# Substitutions in a minibinder against a cyclic nucleotide-binding domain-containing protein

The target was a cyclic nucleotide-binding domain-containing protein from Alphaproteobacteria.

Target sequence: MSAAFERRTFAPGELIFKEGDPGDSLYVVESGRVRIWRGDVEHPTVIGRVETSGIFGEMAIFDRKPRMAHASAEMESVLMRMPASVLREGLYGADPLLRQLVQLLIDNIRTMARRLDELEAKLGGE

Starting minibinder sequence: HPRRPTKAFFVSLYRFAAAEEQLKLDRLQRLIRRVARRHGAGSPQVRELRRAERRFKRQFRANYRAYLRVLAGY

Co-folded model of the target and the binder:
């Protein structure tokens, strides 16, 4: 496992980052589901959800602005955290081939996760 | 400004992806063992899972080859 990133586990409801926080990293969802939302806890406006193999938090690496929304785990979630500086270096000068490879690798993880979930649901409870 | 990602970034990204693929393969192999206990190693259910395992392995190899081609340009 590369030292460029680390695995973190979040409990249901646990905040991953809040609006206004410095954007120093991005996350990939290994398992679970993350809610992206604005407002306060009592009146949240849900902007979106990020599921297995999805990426979030990446906007900070392009414009270096504070987080524009809250991110919290909707269920127990395992995330991989990558420093924004690492990805920024990779994307800033990337030719199309390298960008395509990055996208392919991420999409393959998502496809494998979905297929495995399908197989387990179909065959694992029998 | 356009520039090539660092070699270190590219290696780290591939290692991340490979580790995630390996976790999925490990989970599938555990599922295969569980289903084989229940239905038998030669069952249609195990055969379906083994086909999926071969597909995962083929995709992992293809990704590694693509990675090596890009790496060779550094």
């Amino acid at each position: 496992m590369s030292a460029a990133f680390e695995r973190r586990t979040f409990a249901p409801g646990e905040l991953i980052f809040k609006e206004g926080d410095p954007g120093d990293s991005l996350y990939v969802v290994e398992s679970g589901r993350v809610r992206i939302w604005r407002g306060d806890v009592e009146h949240p406006t849900v902007i979106g959800r990020v599921e297995t193999s999805g990426i979030f938090g990446e906007m900070a690496i392009f414009d270096r602005k504070p987080r524009m929304a809250h991110a919290s785990a909707e269920m127990e979630s395992v995330l991989m955290r990558m420093p924004a500086s690492v990805l920024r270096e990779g994307l800033y000068g990337a030719d199309p081939l390298l960008r395509q490879l990055v996208q392919l690798l991420i999409d393959n993880i998502r496809t494998m996760a979905r297929r495995l979930d399908e197989l387990e649901a179909k065959l694992g409870g029998e | 400004h356009p520039r090539r990602p660092t070699k270190a970034f590219f290696v780290s990204l591939y290692r991340f992806a490979a580790a995630e693929e390996q976790l999925k393969l490990d989970r599938l192999q555990r599922l295969i063992r569980r289903v084989a206990r229940r239905h038998g190693a030669g069952s249609p259910q195990v055969r379906e899972l083994r086909r999926a395992e071969r597909r995962f392995k083929r995709q992992f190899r293809a990704n590694y080859r693509a990675y090596l081609r890009v790496l060779a340009g550094y």

All structures and binding outcomes described here were computed predictions, not measurements.

## 1. Asn63Ser

Asn63, in the binder's second helix, rested against target Leu105. Replacing it with serine gave a predicted gain, and this variant became the current lead.

The binder shifted, and Ser63 formed a hydrogen bond to target Asn108. Binder Gln59 gained hydrogen bonds to target Asn108 and Thr111, while binder Leu13 left target Val102. The smaller side chain may have let the helix settle against this polar patch.

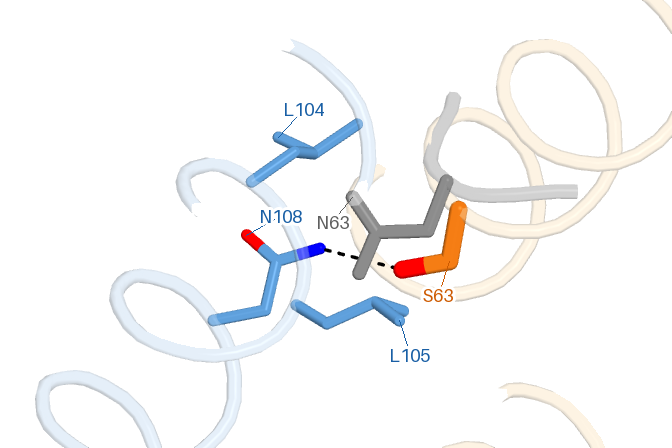
Asn63Ser beside target Leu104, Leu105 and Asn108, with the old side chain gray, the new one orange and target residues blue. In every panel, a dashed line is a polar contact in that particular model; the text counts only contacts that most of the models share.

## 2. Phe9Met and Phe56Met

Two binder phenylalanines became methionines: Phe9 in the first helix, which grazed target Leu87, and Phe56 in the second, which lay against target Met112, Arg115 and Leu116. The predicted effect was neutral, so neither substitution was kept.

Met9 reached target Ile55 and Met56 retained the ring's partners, although the binder's Ser63 hydrogen bond was lost. A flexible hydrophobic chain apparently could stand in at position 56.

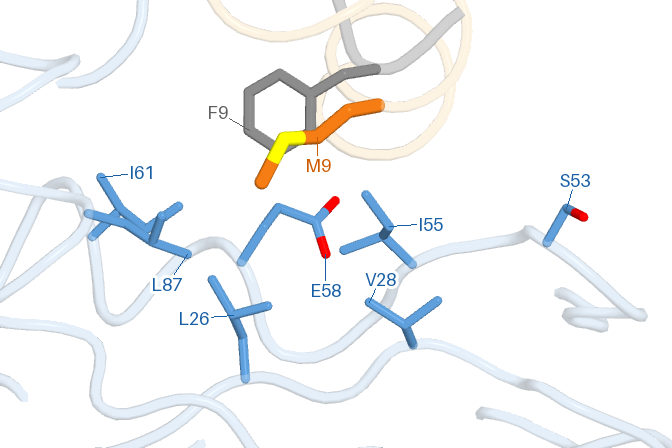
Phe9Met with target residues including Ile55 and Leu87.

## 3. His1Arg and Phe9Leu

Arginine replaced His1, which had no stable contact from the binder's opening loop, and leucine replaced Phe9 at the edge of target Leu87. Predicted binding was essentially unchanged, and the current lead stood.

Neither new residue held a target contact, and the binder's Ser63 hydrogen bond disappeared. The light touch of Phe9 seemed to contribute little.

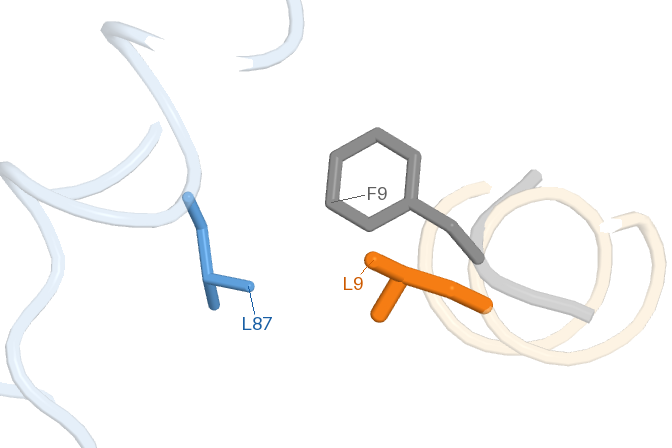
Phe9Leu shown with target Leu87.

## 4. Glu21Asp and Arg27Phe

Both substitutions fell in the binder's first helix, where Glu21 touched target Met112, and Arg27 lay along target Leu116 and formed salt bridges with Asp117 and Glu120. The pair produced a large predicted loss and was discarded.

The variant could not be placed reliably on the target, so no new contacts could explain the result. Shortening residue 21 or placing an aromatic ring beside the target's acidic residues might have been responsible.

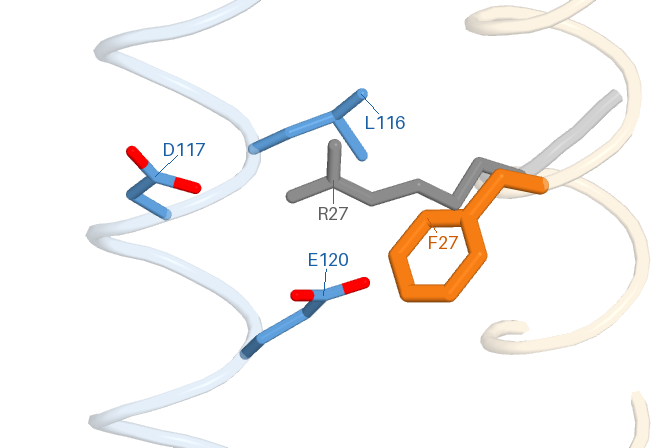
Arg27Phe, superimposed on the current lead's pose, with target Leu116, Asp117 and Glu120.

## 5. His1Ile and Ser12Lys

Binder His1, which lacked a steady partner, became isoleucine, and Ser12, which brushed target Ile55 from the first helix, became lysine. There was no clear predicted gain or loss, and neither was retained.

Ile1 remained unengaged, while Lys12 met target Ser2. A contact so near the end of the target chain may have offered little stabilization.

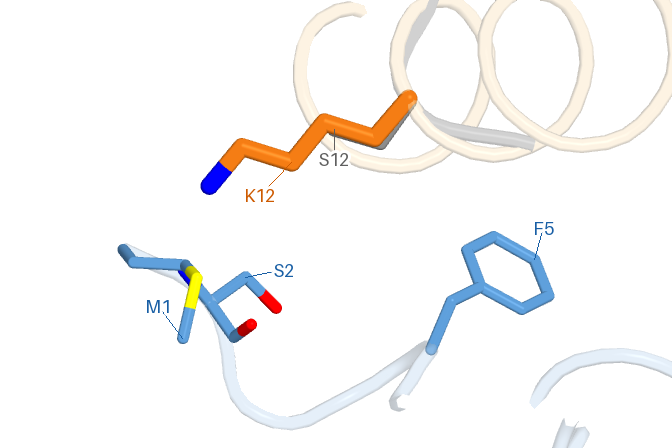
Ser12Lys with target Met1, Ser2 and Phe5.

## 6. Lys24Leu

Lys24, in the binder's first helix, lay across target Met112, Ala113 and Leu116. With leucine in its place the predicted effect was neutral, and the current lead kept lysine.

Leu24 still touched target Met112 and Ala113, though not Leu116. Lysine had probably served here through the hydrocarbon part of its side chain, which leucine could largely mimic.

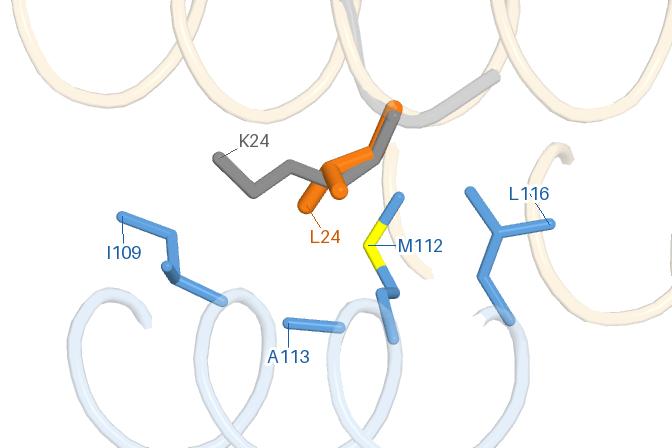
Lys24Leu among target Ile109, Met112, Ala113 and Leu116.

## 7. Glu48Ile and Leu49Phe

In the binder's second helix, Glu48 formed salt bridges with target Arg115 and Lys122 and touched Leu119, while its neighbor Leu49 met target Leu119 and Leu123. Changing them to isoleucine and phenylalanine left predicted binding about level, and the variant was set aside.

Ile48 only skimmed target Arg115 and Leu119, and Phe49 kept Leu119 alone. Binder Leu31, Arg38 and Gln45 also lost contacts. The contacts did not explain why so much loss was tolerated.

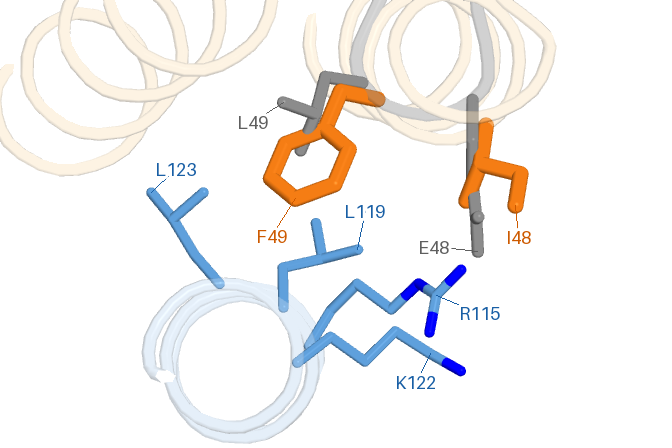
Glu48Ile and Leu49Phe with target Arg115, Leu119, Lys122 and Leu123.

## 8. Arg3Pro

Proline replaced Arg3, a binder loop residue with no persistent target contact in the current lead. The prediction hardly moved, so arginine stayed.

Pro3 found no steady partner either, which suggested that neither charge nor backbone freedom mattered much here in this pose.

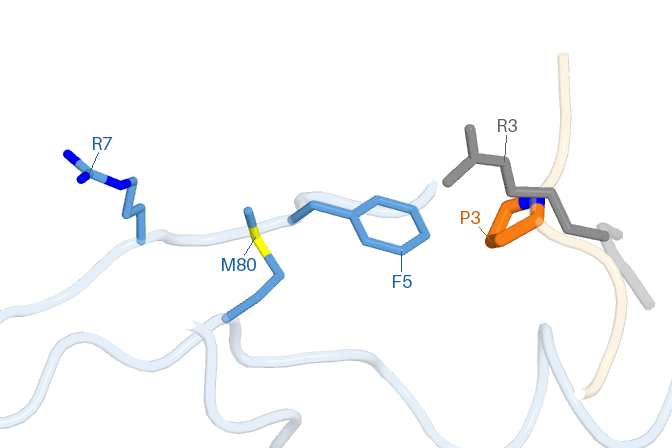
Arg3Pro shown with target Phe5, Arg7 and Met80.

## 9. Ala62Leu

Ala62, in the binder's second helix, made glancing contact with target Leu104. Enlarging it to leucine had a neutral predicted effect and was not carried forward.

Leu62 remained at the fringe of target Leu104, and binder Ser63 traded its hydrogen bond for contact with that same leucine. Position 62 probably lay too far toward the rim to bury a larger side chain.

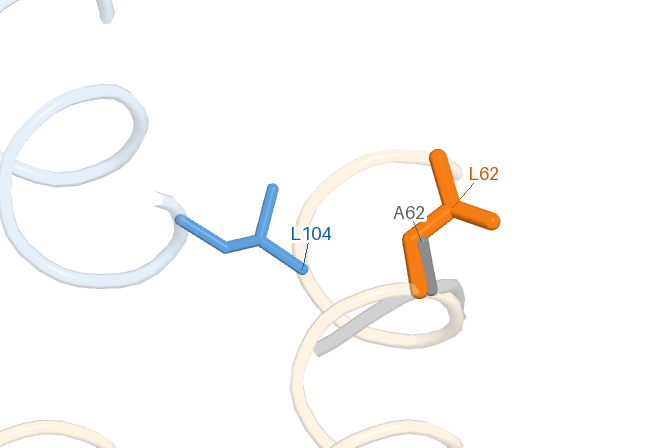
Ala62Leu beside target Leu104.

## 10. Arg27Ile

Binder Arg27, which touched target Leu116 and paired with Asp117 and Glu120, was changed to isoleucine. Predicted binding held steady, and the current lead was unchanged.

Ile27 preserved the contact with target Leu116 without the salt bridges. Exposed charge pairs often contribute little because water competes for them. Their removal alone was therefore unlikely to explain variant 4.

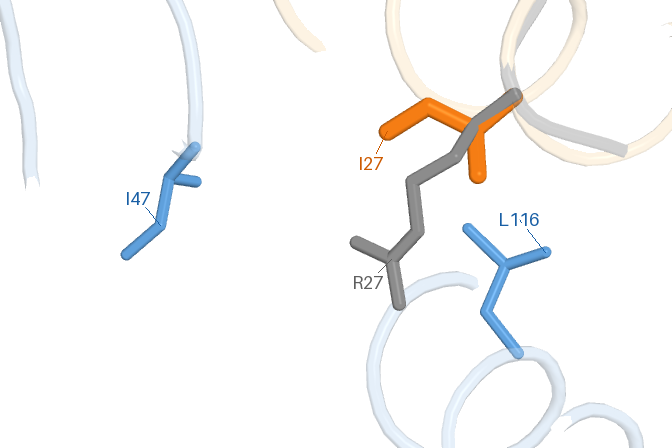
Arg27Ile with target Ile47 and Leu116.

## 11. Arg38Asn and Arg69Phe

Asparagine replaced Arg38, which paired with target Glu126 from the binder's first helix, and phenylalanine replaced Arg69, which brushed target Leu97 from the second. Together they were neutral in the prediction and were not adopted.

Asn38 scarcely reached target Glu126, whereas Phe69 settled against Leu97. Either the changes offset each other or both peripheral sites mattered little.

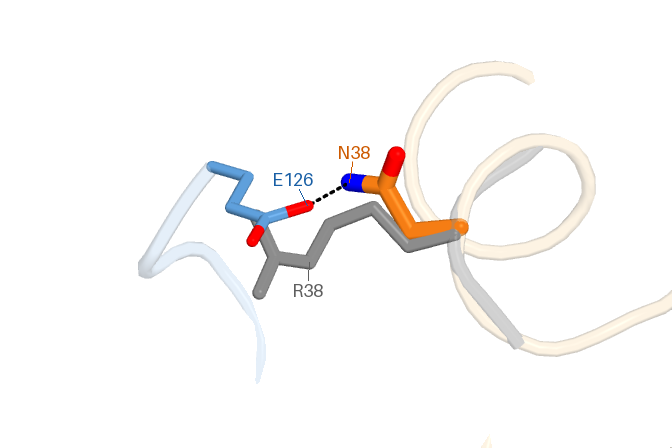
Arg38Asn near target Glu126.

## 12. Arg3His and Leu31Val

The binder's unengaged Arg3 became histidine, and Leu31, which met target Leu119 and Glu120 from the first helix, became valine. No appreciable predicted change followed, and the current lead remained.

His3 grazed target Gly90, and Val31 kept only Glu120. Target Leu123 lost binder Val35 but gained binder Glu48, and the binder's Ser63 hydrogen bond lapsed. Local repacking may have accommodated the shorter side chain.

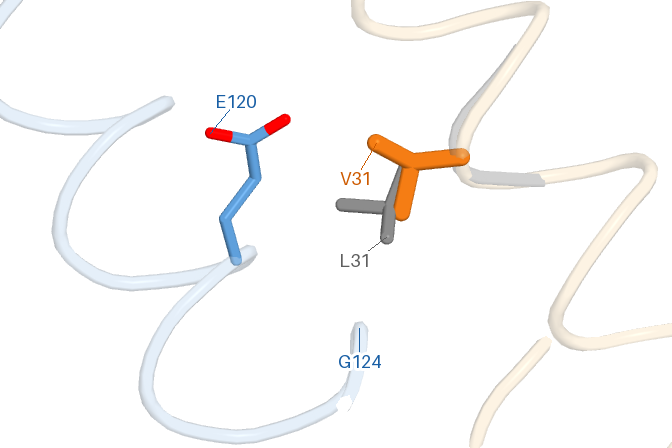
Leu31Val with target Glu120 and Gly124.

## 13. Leu31Ala and Gln59His

Alanine replaced binder Leu31 against target Leu119 and Glu120. Histidine replaced second-helix Gln59, which hydrogen-bonded to target Asn108 and Thr111 and touched Met112. The predicted effect was strongly negative, and both were dropped.

Ala31 had no lasting contact, and binder Val35 and Arg38 lost target Leu123 and Glu126, respectively. His59 retained target Asn108 and Met112 but not Thr111, and the binder's Ser63 hydrogen bond was lost. Alanine may have been too small to secure the end of the first helix where valine had sufficed, but a cost from histidine could not be excluded.

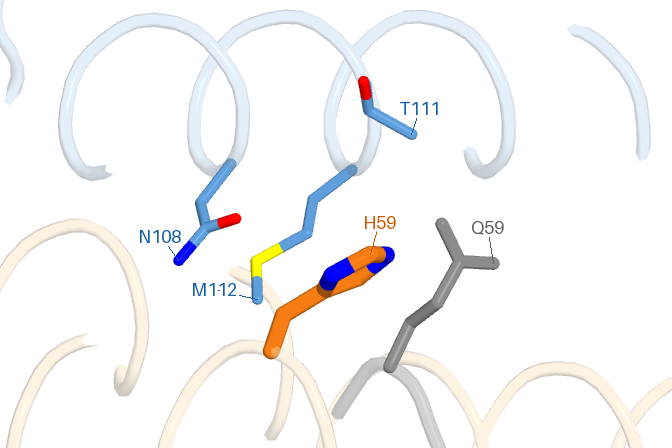
Gln59His with target Asn108, Thr111 and Met112.

## 14. Glu48Tyr and Arg69Val

Binder Glu48, the partner of target Arg115, Leu119 and Lys122, became tyrosine, and binder Arg69, at the edge of target Leu97, became valine. The variant was predicted to bind about as well as the current lead and did not displace it.

Tyr48 hydrogen-bonded to target Arg115 and lay against Leu119 and Leu123, while Val69 only brushed Leu97. As in variant 7, position 48 appeared not to require a negative charge.

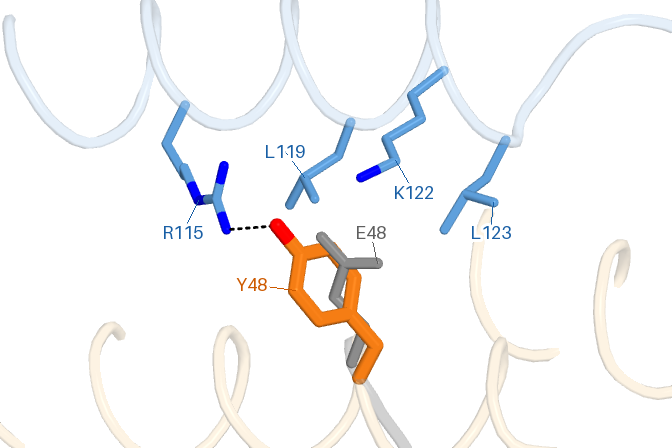
Glu48Tyr with target Arg115, Leu119, Lys122 and Leu123.

## 15. Phe9Glu and Glu20Ile

In the binder's first helix, glutamate replaced Phe9, which grazed target Leu87, and isoleucine replaced Glu20, which touched target Ile109. The predicted effect was positive, and both joined Ser63 in the current lead.

Ile20 spanned target Val28 and Ile109. Glu9 met target Val86 but sat near the like charge of Glu89. Binder Ser12 gained a hydrogen bond to the backbone of target Ala4, and binder Leu13 reached target Val86 and Leu87, while the binder's Arg38 packing and Ser63 hydrogen bond were lost. Exchanging a charge for a hydrophobic side chain at position 20 plausibly suited the nonpolar surface, although neither substitution was tested alone.

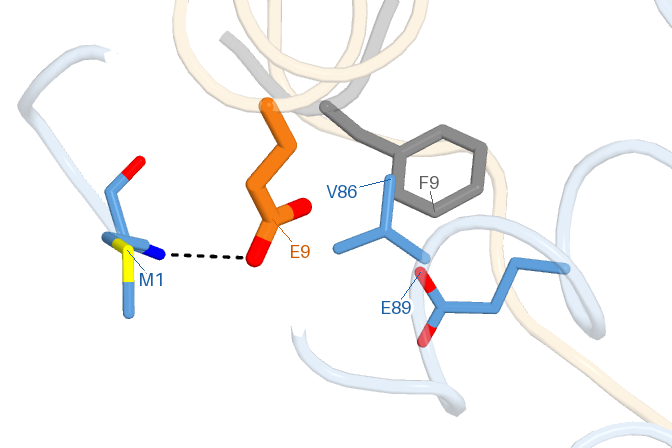
Phe9Glu with target Met1, Val86 and Glu89.

## 16. Arg15Ala and Phe56Trp

Binder Arg15, which touched target Phe5 from the first helix, became alanine, and binder Phe56, against target Met112, Arg115 and Leu116, became tryptophan. A predicted gain made this variant the current lead.

Both new residues kept their predecessors' partners. Binder Leu23, Arg38 and Phe60 gained contacts with target Met80, Glu126 and Met112, respectively, while binder Glu21 and Gln59 lost hydrogen bonds to target Asn108. The broader ring may have covered the target helix better, or alanine may have eased the fit against Phe5; their contributions could not be separated.

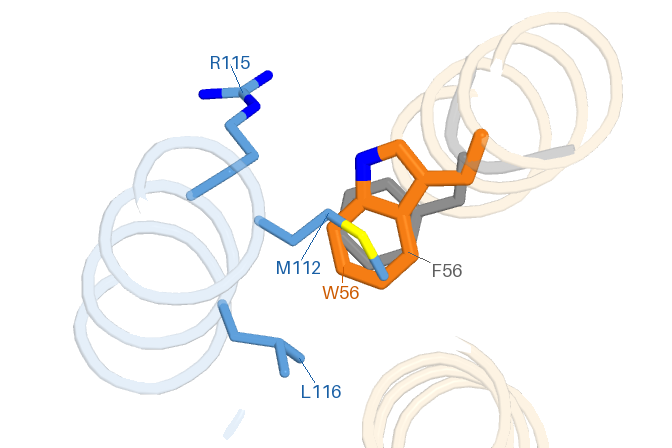
Phe56Trp with target Met112, Arg115 and Leu116.

## 17. Pro2Val and Val70Ile

Valine replaced Pro2, which skimmed target Gly93 from the binder's loop, and isoleucine replaced second-helix Val70, which nestled among target Leu97, Leu98 and Leu101. The result was a predicted loss, so neither was kept.

Val2 contacted target Glu89, Tyr92 and Gly93, but Ile70 lost Leu98. Binder Leu23 left target Met80, and the binder's Ser63 hydrogen bond, present again in the current lead, disappeared. Isoleucine may have fitted the leucine cluster less well, or removing proline may have loosened the loop.

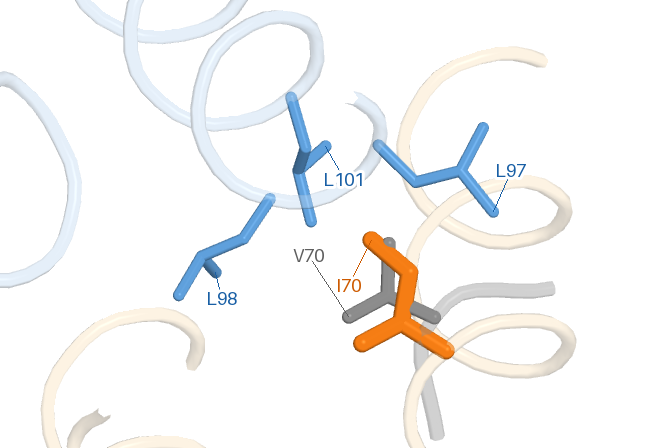
Val70Ile with target Leu97, Leu98 and Leu101.

## 18. Phe16Ile

Phe16, in the binder's first helix, lay against the target's strands at Phe5, Leu26, Val28, Met80, Arg81 and Met82. Substituting isoleucine caused a large predicted loss, and phenylalanine was retained.

Ile16 reached only target Phe5, Met80 and Met82. Nearby contacts rearranged: binder Leu13 gained target Met82, for example, while binder Ala15 lost target Phe5 and binder Arg3 lost a salt bridge to target Glu89. As the sole substitution, Phe16Ile accounted for the loss, probably because a short, branched side chain could not fill the space of the flat ring.

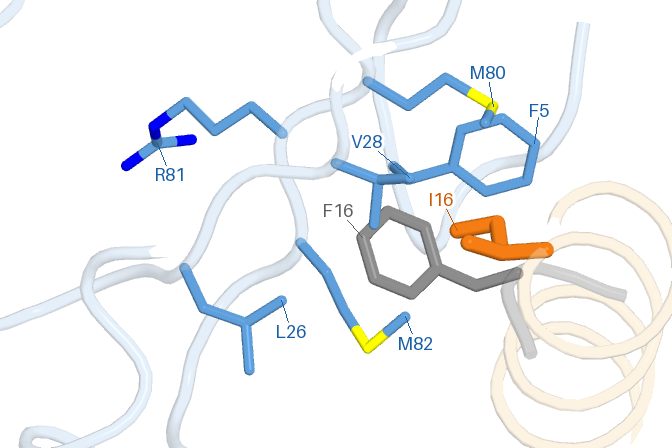
Phe16Ile with target Phe5, Leu26, Val28, Met80, Arg81 and Met82.

## The best design and what the predictions favored

Variant 16 was best overall, with a large predicted gain over the starting design. It carried Phe9Glu, Arg15Ala, Glu20Ile, Phe56Trp and Asn63Ser, and its interface was modelled with confidence.

Final sequence: HPRRPTKAEFVSLYAFAAAIEQLKLDRLQRLIRRVARRHGAGSPQVRELRRAERRWKRQFRASYRAYLRVLAGY

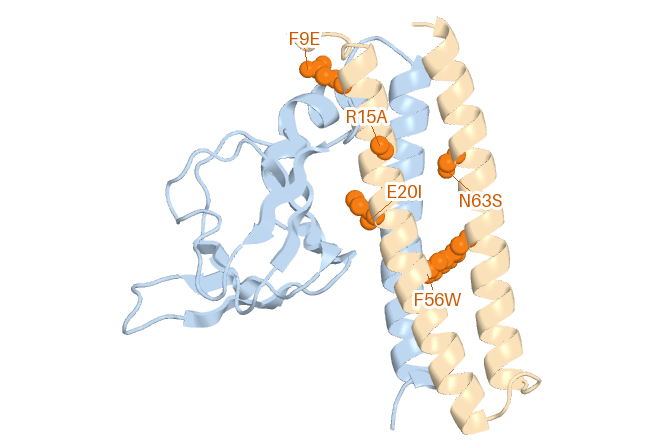
The final complex, with the target pale blue, the binder pale orange and side chains that differ from the start as orange spheres.

The predictions favored a largely hydrophobic binder face spanning the target's strands and helices. The clearest preference was for phenylalanine at binder position 16, against the strands. Isoleucine at 20, between target Val28 and Ile109, and tryptophan at 56, over target Met112, Arg115 and Leu116, each belonged to a favorable pair. A small polar serine at 63 helped on its own, although its hydrogen bond to target Asn108 often vanished without penalty. Binder Phe10 and Val70 covered the target's leucines around Leu98, while binder Leu31, Val35 and Leu49 covered the patch at target Leu119 and Leu123.

The salt bridges at binder positions 27, 38 and 48 appeared individually dispensable, and position 9 accepted varied chemistry. The predictions argued against trading the ring at 16 for isoleucine and, with the cause unresolved within each pair, against Glu21Asp with Arg27Phe, Leu31Ala with Gln59His, and Pro2Val with Val70Ile. Overall, they favored preserving closely fitted nonpolar packing over any particular charge pair.